Client: The target is Immunity protein 10 from Spirosomataceae: MKFSASAVNISKDENDILMIGFLEDENYDNYVVIQFSNDFEEQDKSFNWSKYYLELSKLGGCYSCIDTIILTKKHFEISLNDYGKKVLNYDKISISYDISLEEFTKLQKYINIIFKDEEKIVLKSL

The starting binder is a nanobody, numbered sequentially along its chain: QVQLVESGGGLVQAGGSLRLSCAASGSISSILRAGWYRQAPGKQRELVAAITRDGGENYADSVKGRFTLSRDNAKNTVYLQMNSLKPEDTAVYYCNVLDGSFYWGQGTQVTVSS

Modelled complex:
Amino acid sequence: MKFSASAVNISKDENDILMIGFLEDENYDNYVVIQFSNDFEEQDKSFNWSKYYLELSKLGGCYSCIDTIILTKKHFEISLNDYGKKVLNYDKISISYDISLEEFTKLQKYINIIFKDEEKIVLKSL
Amino acid sequence: QVQLVESGGGLVQAGGSLRLSCAASGSISSILRAGWYRQAPGKQRELVAAITRDGGENYADSVKGRFTLSRDNAKNTVYLQMNSLKPEDTAVYYCNVLDGSFYWGQGTQVTVSS
Repeated sequence: MKFSASAVNISKDENDILMIGFLEDENYDNYVVIQFSNDFEEQDKSFNWSKYYLELSKLGGCYSCIDTIILTKKHFEISLNDYGKKVLNYDKISISYDISLEEFTKLQKYINIIFKDEEKIVLKSL
Repeated sequence: QVQLVESGGGLVQAGGSLRLSCAASGSISSILRAGWYRQAPGKQRELVAAITRDGGENYADSVKGRFTLSRDNAKNTVYLQMNSLKPEDTAVYYCNVLDGSFYWGQGTQVTVSS
């Protein structure tokens, strides 16, 4: 899945649900949403609960389906694990954008929060 | 900007049904994605079901086969049909809509008595 996002939207509500949306400009045919819940009660219940949810336009979504990510000033790339490839029928999601440094700094902050415990996260500032 | 109003909650006996509605108004161009979330007493808010613009659906395992999403784009409204309700479905149900930004409703209480 590959598209150019005309908008990158970040929402955090009072209930600790963080949502990041990458939205294609025309007709909104393509989007990617990453949702994150920091729920300590779920962590304490000995579930292998993923805190993040990845949603693709047209295909629904999945929990715990990301292998690696690459984030740069102009590009966000998500490589799916074997489960994610099967559920979403893609290997990789590639999103390009033209955002300000201020917007990128905010995006980078929240991506780090979502994936802070994930070993395979690679962040590049270009 | 966009206002969301949930309705259709209430008190129902176990095994009963309810239909939740989420009506969006204001500066709306198109609902790209709508989700229903719920928050039970003492728990964090969790995703129950989501529907995309192209009709892609995702359900929490606990509600699969019992809950059904639908949408009416002409009315900018999303529905959650809840069948075979159980006491563990008791929660405040929230609508979330993606339309250029993310919007939350104020919630509607669902109470399932045993």

Where does it sit?

Consultant: On a face made of target strands and neighbouring loops, with M19, Y31 and V33 among its nonpolar patches and D13, D29, E55 and K58 among its charges. The nanobody uses all three CDR loops and some framework. Every structure and binding outcome here is a computed prediction, not a measurement.

Client: What happens with R to I at position 33 and S to T at position 101?

Consultant: R33 in CDR1 lies against target Y31 and forms a salt bridge with E55; S101 in CDR3 hydrogen-bonds to target N9. The variant comes out behind in the prediction, with no reliable placement. Losing the charge pair may matter, but either mutation could be responsible.

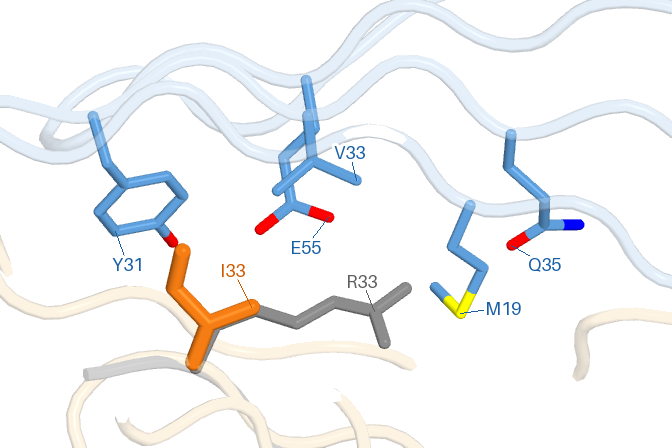
R to I at position 33 near target Y31 and E55, overlaid on the earlier pose, with the old side chain gray, the new orange and target residues blue. Here and below, any dashes link polar atoms that lie close in one sampled model; the text follows the consensus of the predictions, so the two can differ.

Client: And S to T at position 29?

Consultant: This CDR1 serine only grazes target Y28. The prediction comes out about level, so the starting design stays. Threonine makes no lasting contact, suggesting a peripheral position.

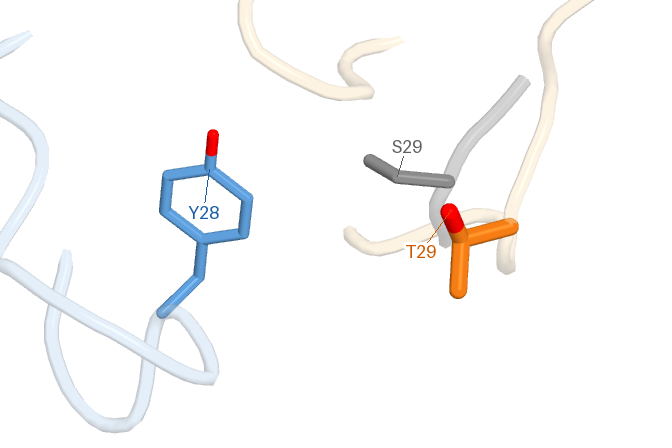
S to T at position 29 beside target Y28.

Client: R to K at position 33, with F to L at position 102?

Consultant: R33 pairs with target E55, while F102 in CDR3 covers target S11, M19, I20, G21 and V33. This comes out behind, and no dependable pose emerges. Charge and hydrophobicity are preserved, so reach or shape may matter at one or both positions.

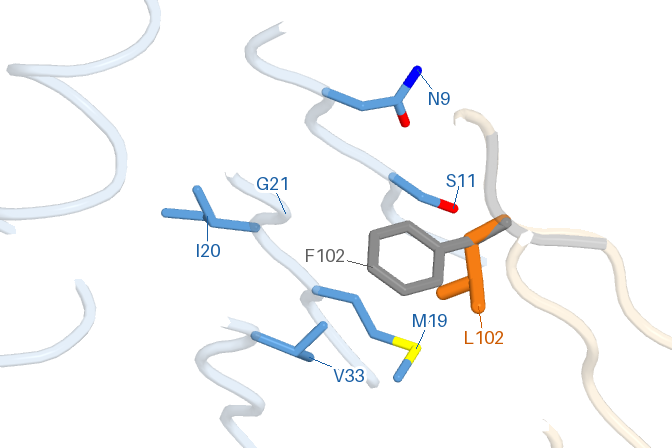
F to L at position 102 near target M19 and G21, overlaid on the earlier pose.

Client: S to E at position 101, with F to Y at position 102?

Consultant: S101 bonds to target N9, and F102 rests on the patch around target M19. The prediction puts the pair behind, without a trustworthy pose. The added charge or the ring's hydroxyl may be hard to accommodate.

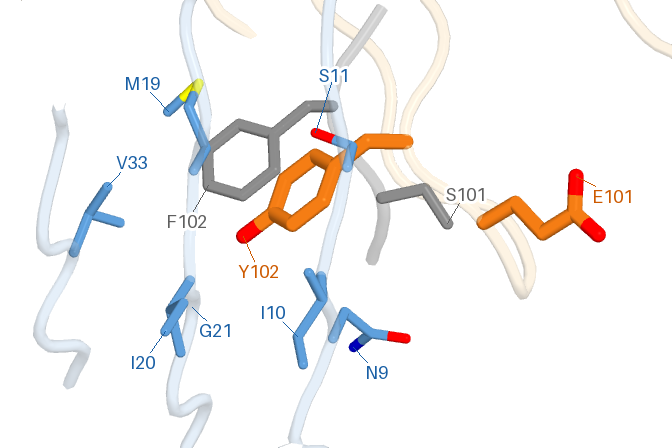
S to E at position 101 and F to Y at position 102 near target N9 and M19.

Client: L to A at position 32, with T to S at position 52?

Consultant: L32 in CDR1 touches target Y28 and Y31; T52 in CDR2 also touches Y31. The pair comes out ahead in the prediction and becomes the running best. A32 keeps Y28, S52 keeps Y31, and binder S30, Y37 and F102 gain contacts. Smaller side chains may let the nanobody settle better, though neither mutation earns the credit alone.

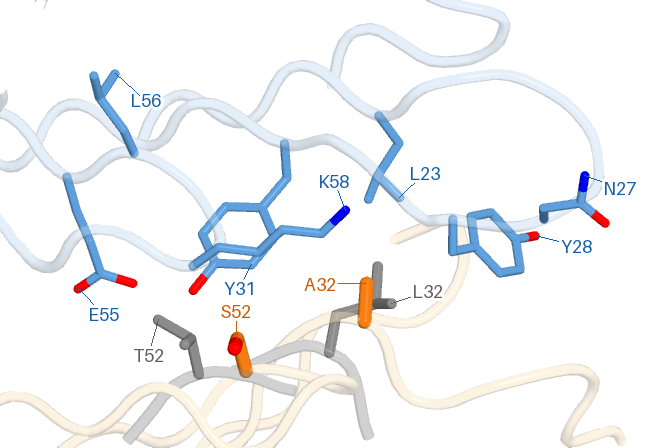
L to A at position 32 and T to S at position 52 near target Y28 and Y31.

Client: A to L at position 32, with S to A at position 101?

Consultant: A32 touches target Y28, and S101 bonds to target N9. The predicted result is roughly a tie, and neither mutation is kept. L32 reaches target L23, Y28 and Y31, but binder S30 loses Y28 and A101 only brushes N9. Gains and losses may cancel.

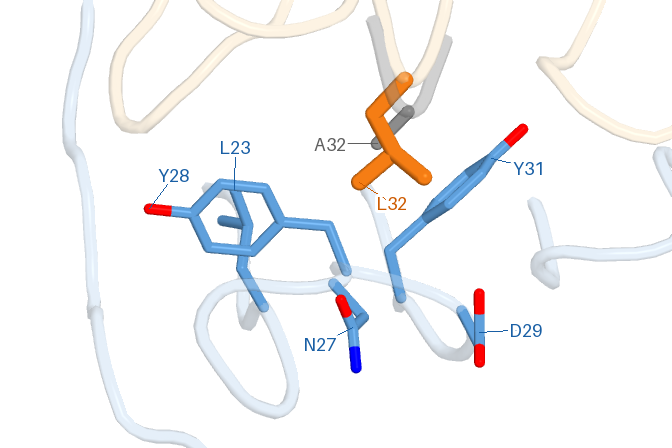
A to L at position 32 near target L23, Y28 and Y31.

Client: E to T at position 57, with G to S at position 100?

Consultant: E57 in CDR2 has no consistent contact; G100 in CDR3 bonds to target N9 through its backbone. This step comes out ahead, and both mutations carry forward. T57 merely skims target K58, and S100 skims N9. Other contacts rearrange without clearly explaining the gain.

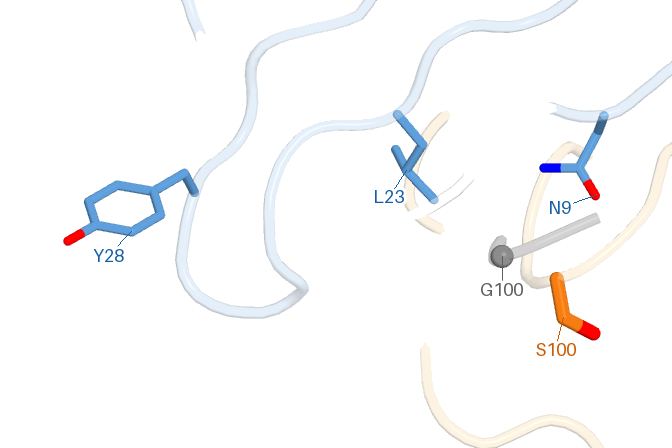
G to S at position 100 near target N9 and Y28.

Client: G to V at position 56?

Consultant: This CDR2 glycine hardly reaches target K58. Valine comes out ahead in the prediction and joins the running best. It lies against K58, probably using the nonpolar stretch of the lysine side chain. Binder Q44 also gains contact with target N38 and D39.

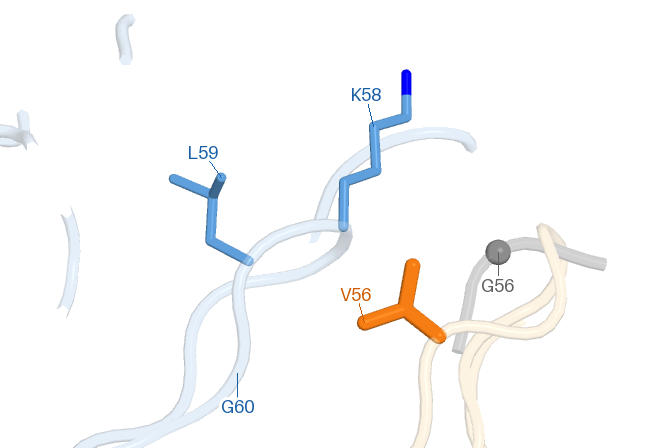
G to V at position 56 beside target K58.

Client: D to A at position 54, with D to A at position 99?

Consultant: D54 in CDR2 forms a salt bridge with target K58; D99 in CDR3 grazes target L23 and Y28. The prediction puts this ahead, so both are kept. A54 makes no stable contact, and A99 still only grazes. Shedding negative charge near an acid-rich target may outweigh the lost bridge.

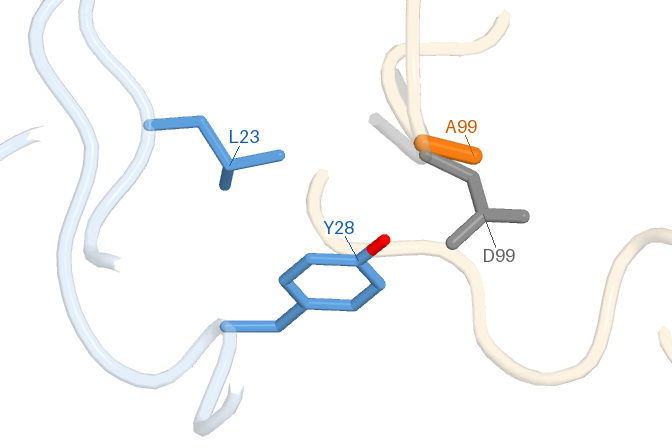
D to A at position 99 near target L23 and Y28.

Client: R to L at position 53, with N to D at position 58?

Consultant: Both are in CDR2. R53 bonds to the backbone of target N27 and pairs with D29; N58 touches target G60 and bonds to the backbone of G61. The variant comes out behind. L53 only brushes the target loop, and D58 bonds to target Y53 instead. The lost polar links are a plausible cause.

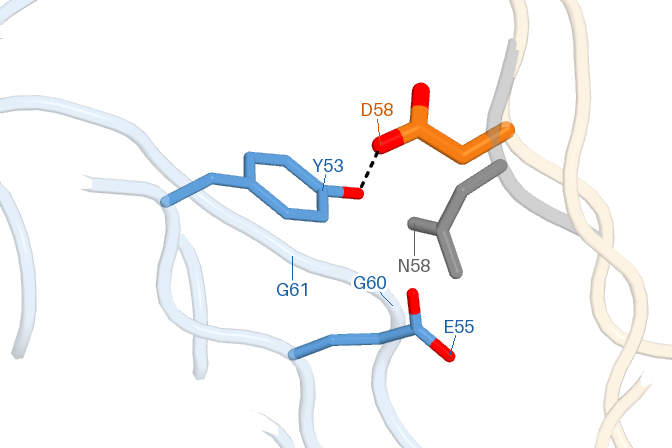
N to D at position 58 near target Y53, G60 and G61.

Client: S to G at position 100, with F to L at position 102?

Consultant: S100 lightly touches target N9 and Y28; F102 spans target N9, S11 and M19 through G21. This comes out far behind, with no reliable pose. Earlier designs dock with G100, so suspicion falls more on losing the ring.

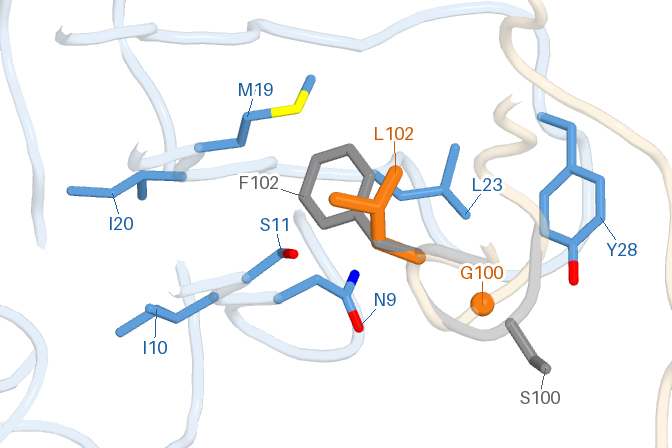
S to G at position 100 and F to L at position 102 near target N9 and M19, overlaid on the earlier pose.

Client: A to L at position 32, by itself?

Consultant: A32 rests on target Y28. Leucine comes out far behind in the prediction. It touches target L23 instead, and framework R45 loses its salt bridge to target D13. Since leucine is tolerated in an earlier step, its cost probably depends on the surrounding mutations.

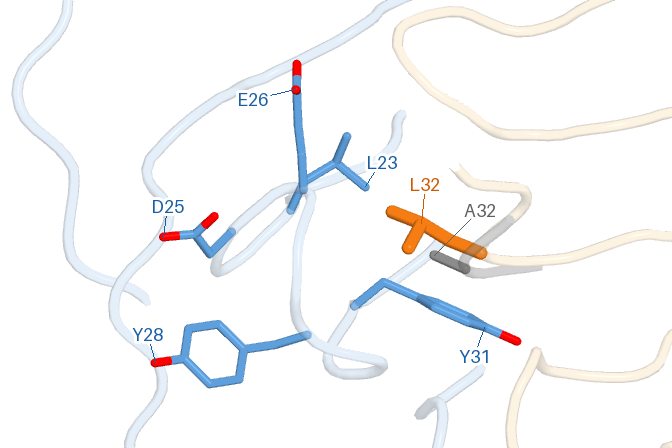
A to L at position 32 near target L23 and Y28.

Client: A to T at position 32, with R to I at position 53?

Consultant: A32 touches target Y28, while R53 holds target N27 and D29. The prediction leaves this pair far behind. T32 adds target L23 and Y31, but I53 barely reaches Y28. The extra packing apparently cannot replace arginine's bonds, and may itself crowd the site.

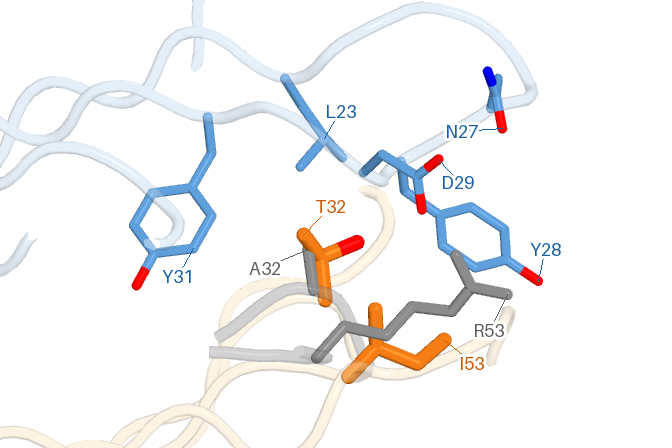
A to T at position 32 and R to I at position 53 near target Y28 and D29.

Client: A to K at position 32, with V to Q at position 56?

Consultant: A32 sits against target Y28, and V56 against target K58. The variant comes out far behind. K32 adds target L23 and Q56 bonds to target D29 and K58, but the pose moves and binder R53 loses its N27 bond. The longer side chains may displace the loops.

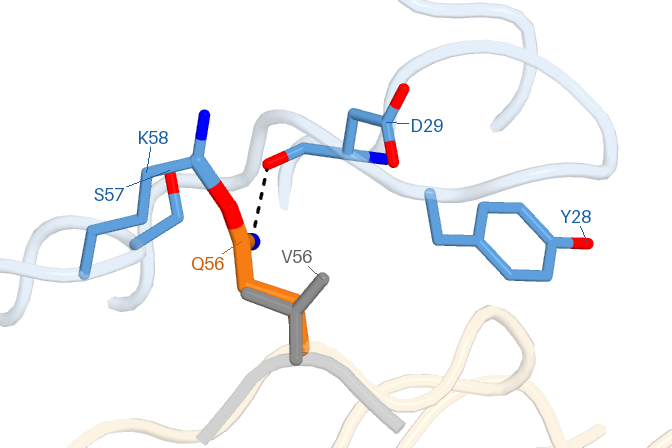
V to Q at position 56 near target D29 and K58, with the old binder overlaid on the new pose.

Client: V to E at position 56?

Consultant: V56 leans on target K58. Glutamate comes out behind in the prediction. It still touches the lysine but forms no salt bridge, and binder S52, N58 and L98 lose contacts. A compact nonpolar group seems to suit this spot better.

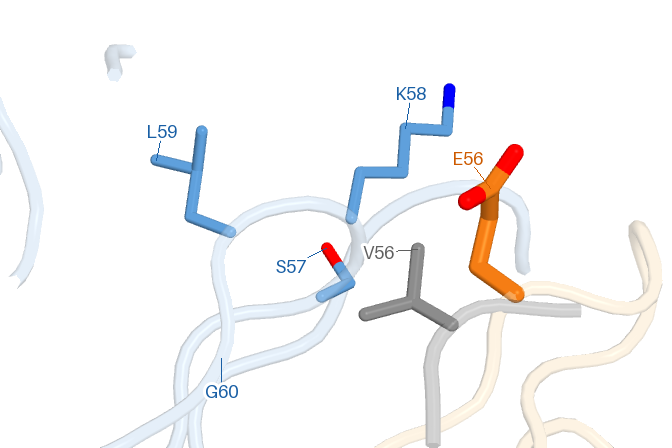
V to E at position 56 beside target K58.

Client: R to Y at position 33, with N to Y at position 58?

Consultant: R33 pairs with target E55, and N58 bonds to the backbone of target G61. This step comes out far behind. Y33 touches target M19, Y31, V33 and E55, and Y58 touches target Y53 and Y63. The nanobody shifts and both polar links vanish, so the rings may be too bulky.

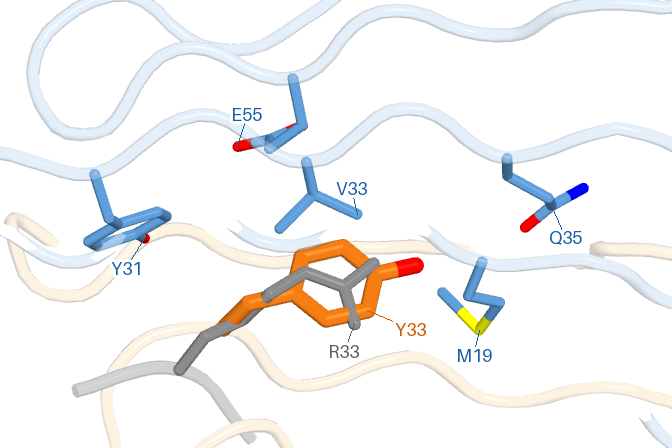
R to Y at position 33 near target Y31 and E55.

Client: R to V at position 53, with A to F at position 99?

Consultant: R53 grips target N27 and D29; A99 skims target L23 and Y28. In the prediction, the pair comes out far behind. F99 settles against Y28, but V53 scarcely reaches the loop. Losing arginine's bonds is again a likely contributor.

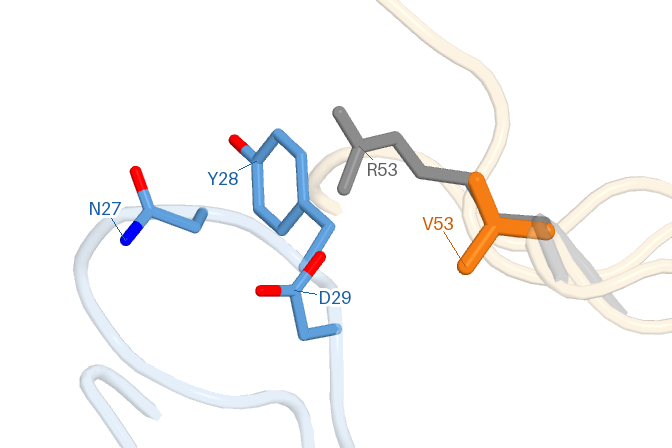
R to V at position 53 near target N27 and D29.

Client: F to S at position 102?

Consultant: F102 covers the strands around target M19 and G21. Serine comes out far behind, with no credible pose. This single mutation implicates the ring directly: a small polar group probably leaves that patch uncovered.

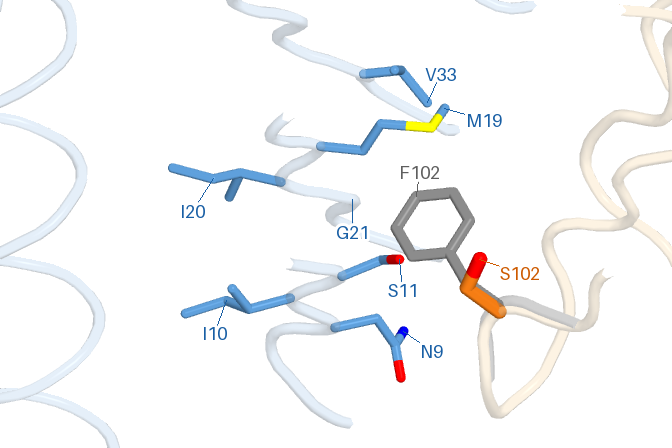
F to S at position 102 near target M19 and G21, overlaid on the earlier pose.

Client: Which design is best overall?

Consultant: The one carrying A32, S52, A54, V56, T57, A99 and S100. It comes out far ahead of the start in the prediction, with moderate confidence in its interface.

Its sequence is: QVQLVESGGGLVQAGGSLRLSCAASGSISSIARAGWYRQAPGKQRELVAAISRAGVTNYADSVKGRFTLSRDNAKNTVYLQMNSLKPEDTAVYYCNVLASSFYWGQGTQVTVSS

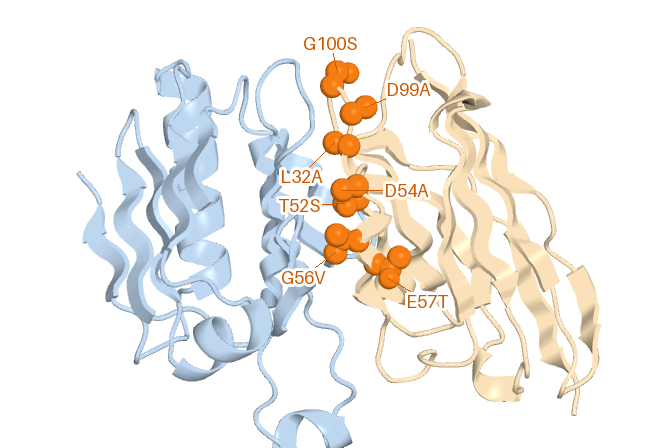
The final complex, target pale blue and binder pale orange, with side chains that differ from the start as orange spheres.

Client: What does this target want from a binder?

Consultant: The predictions favor phenylalanine at binder position 102 over target M19 through G21, small alanine at 32 beside target Y28, and valine at 56 against target K58. They also favor keeping R33 for target E55, R53 for target N27 and D29, and N58 for the target G61 backbone, although those three change only in paired mutations. Framework Y37, Q44, R45, L47 and W104 supply further contacts, untested here.

In this design, the predictions argue against replacing the ring at 102, enlarging 32, putting an acid at 56, or trading those arginines for hydrophobic side chains, even where the replacement touches more of the target.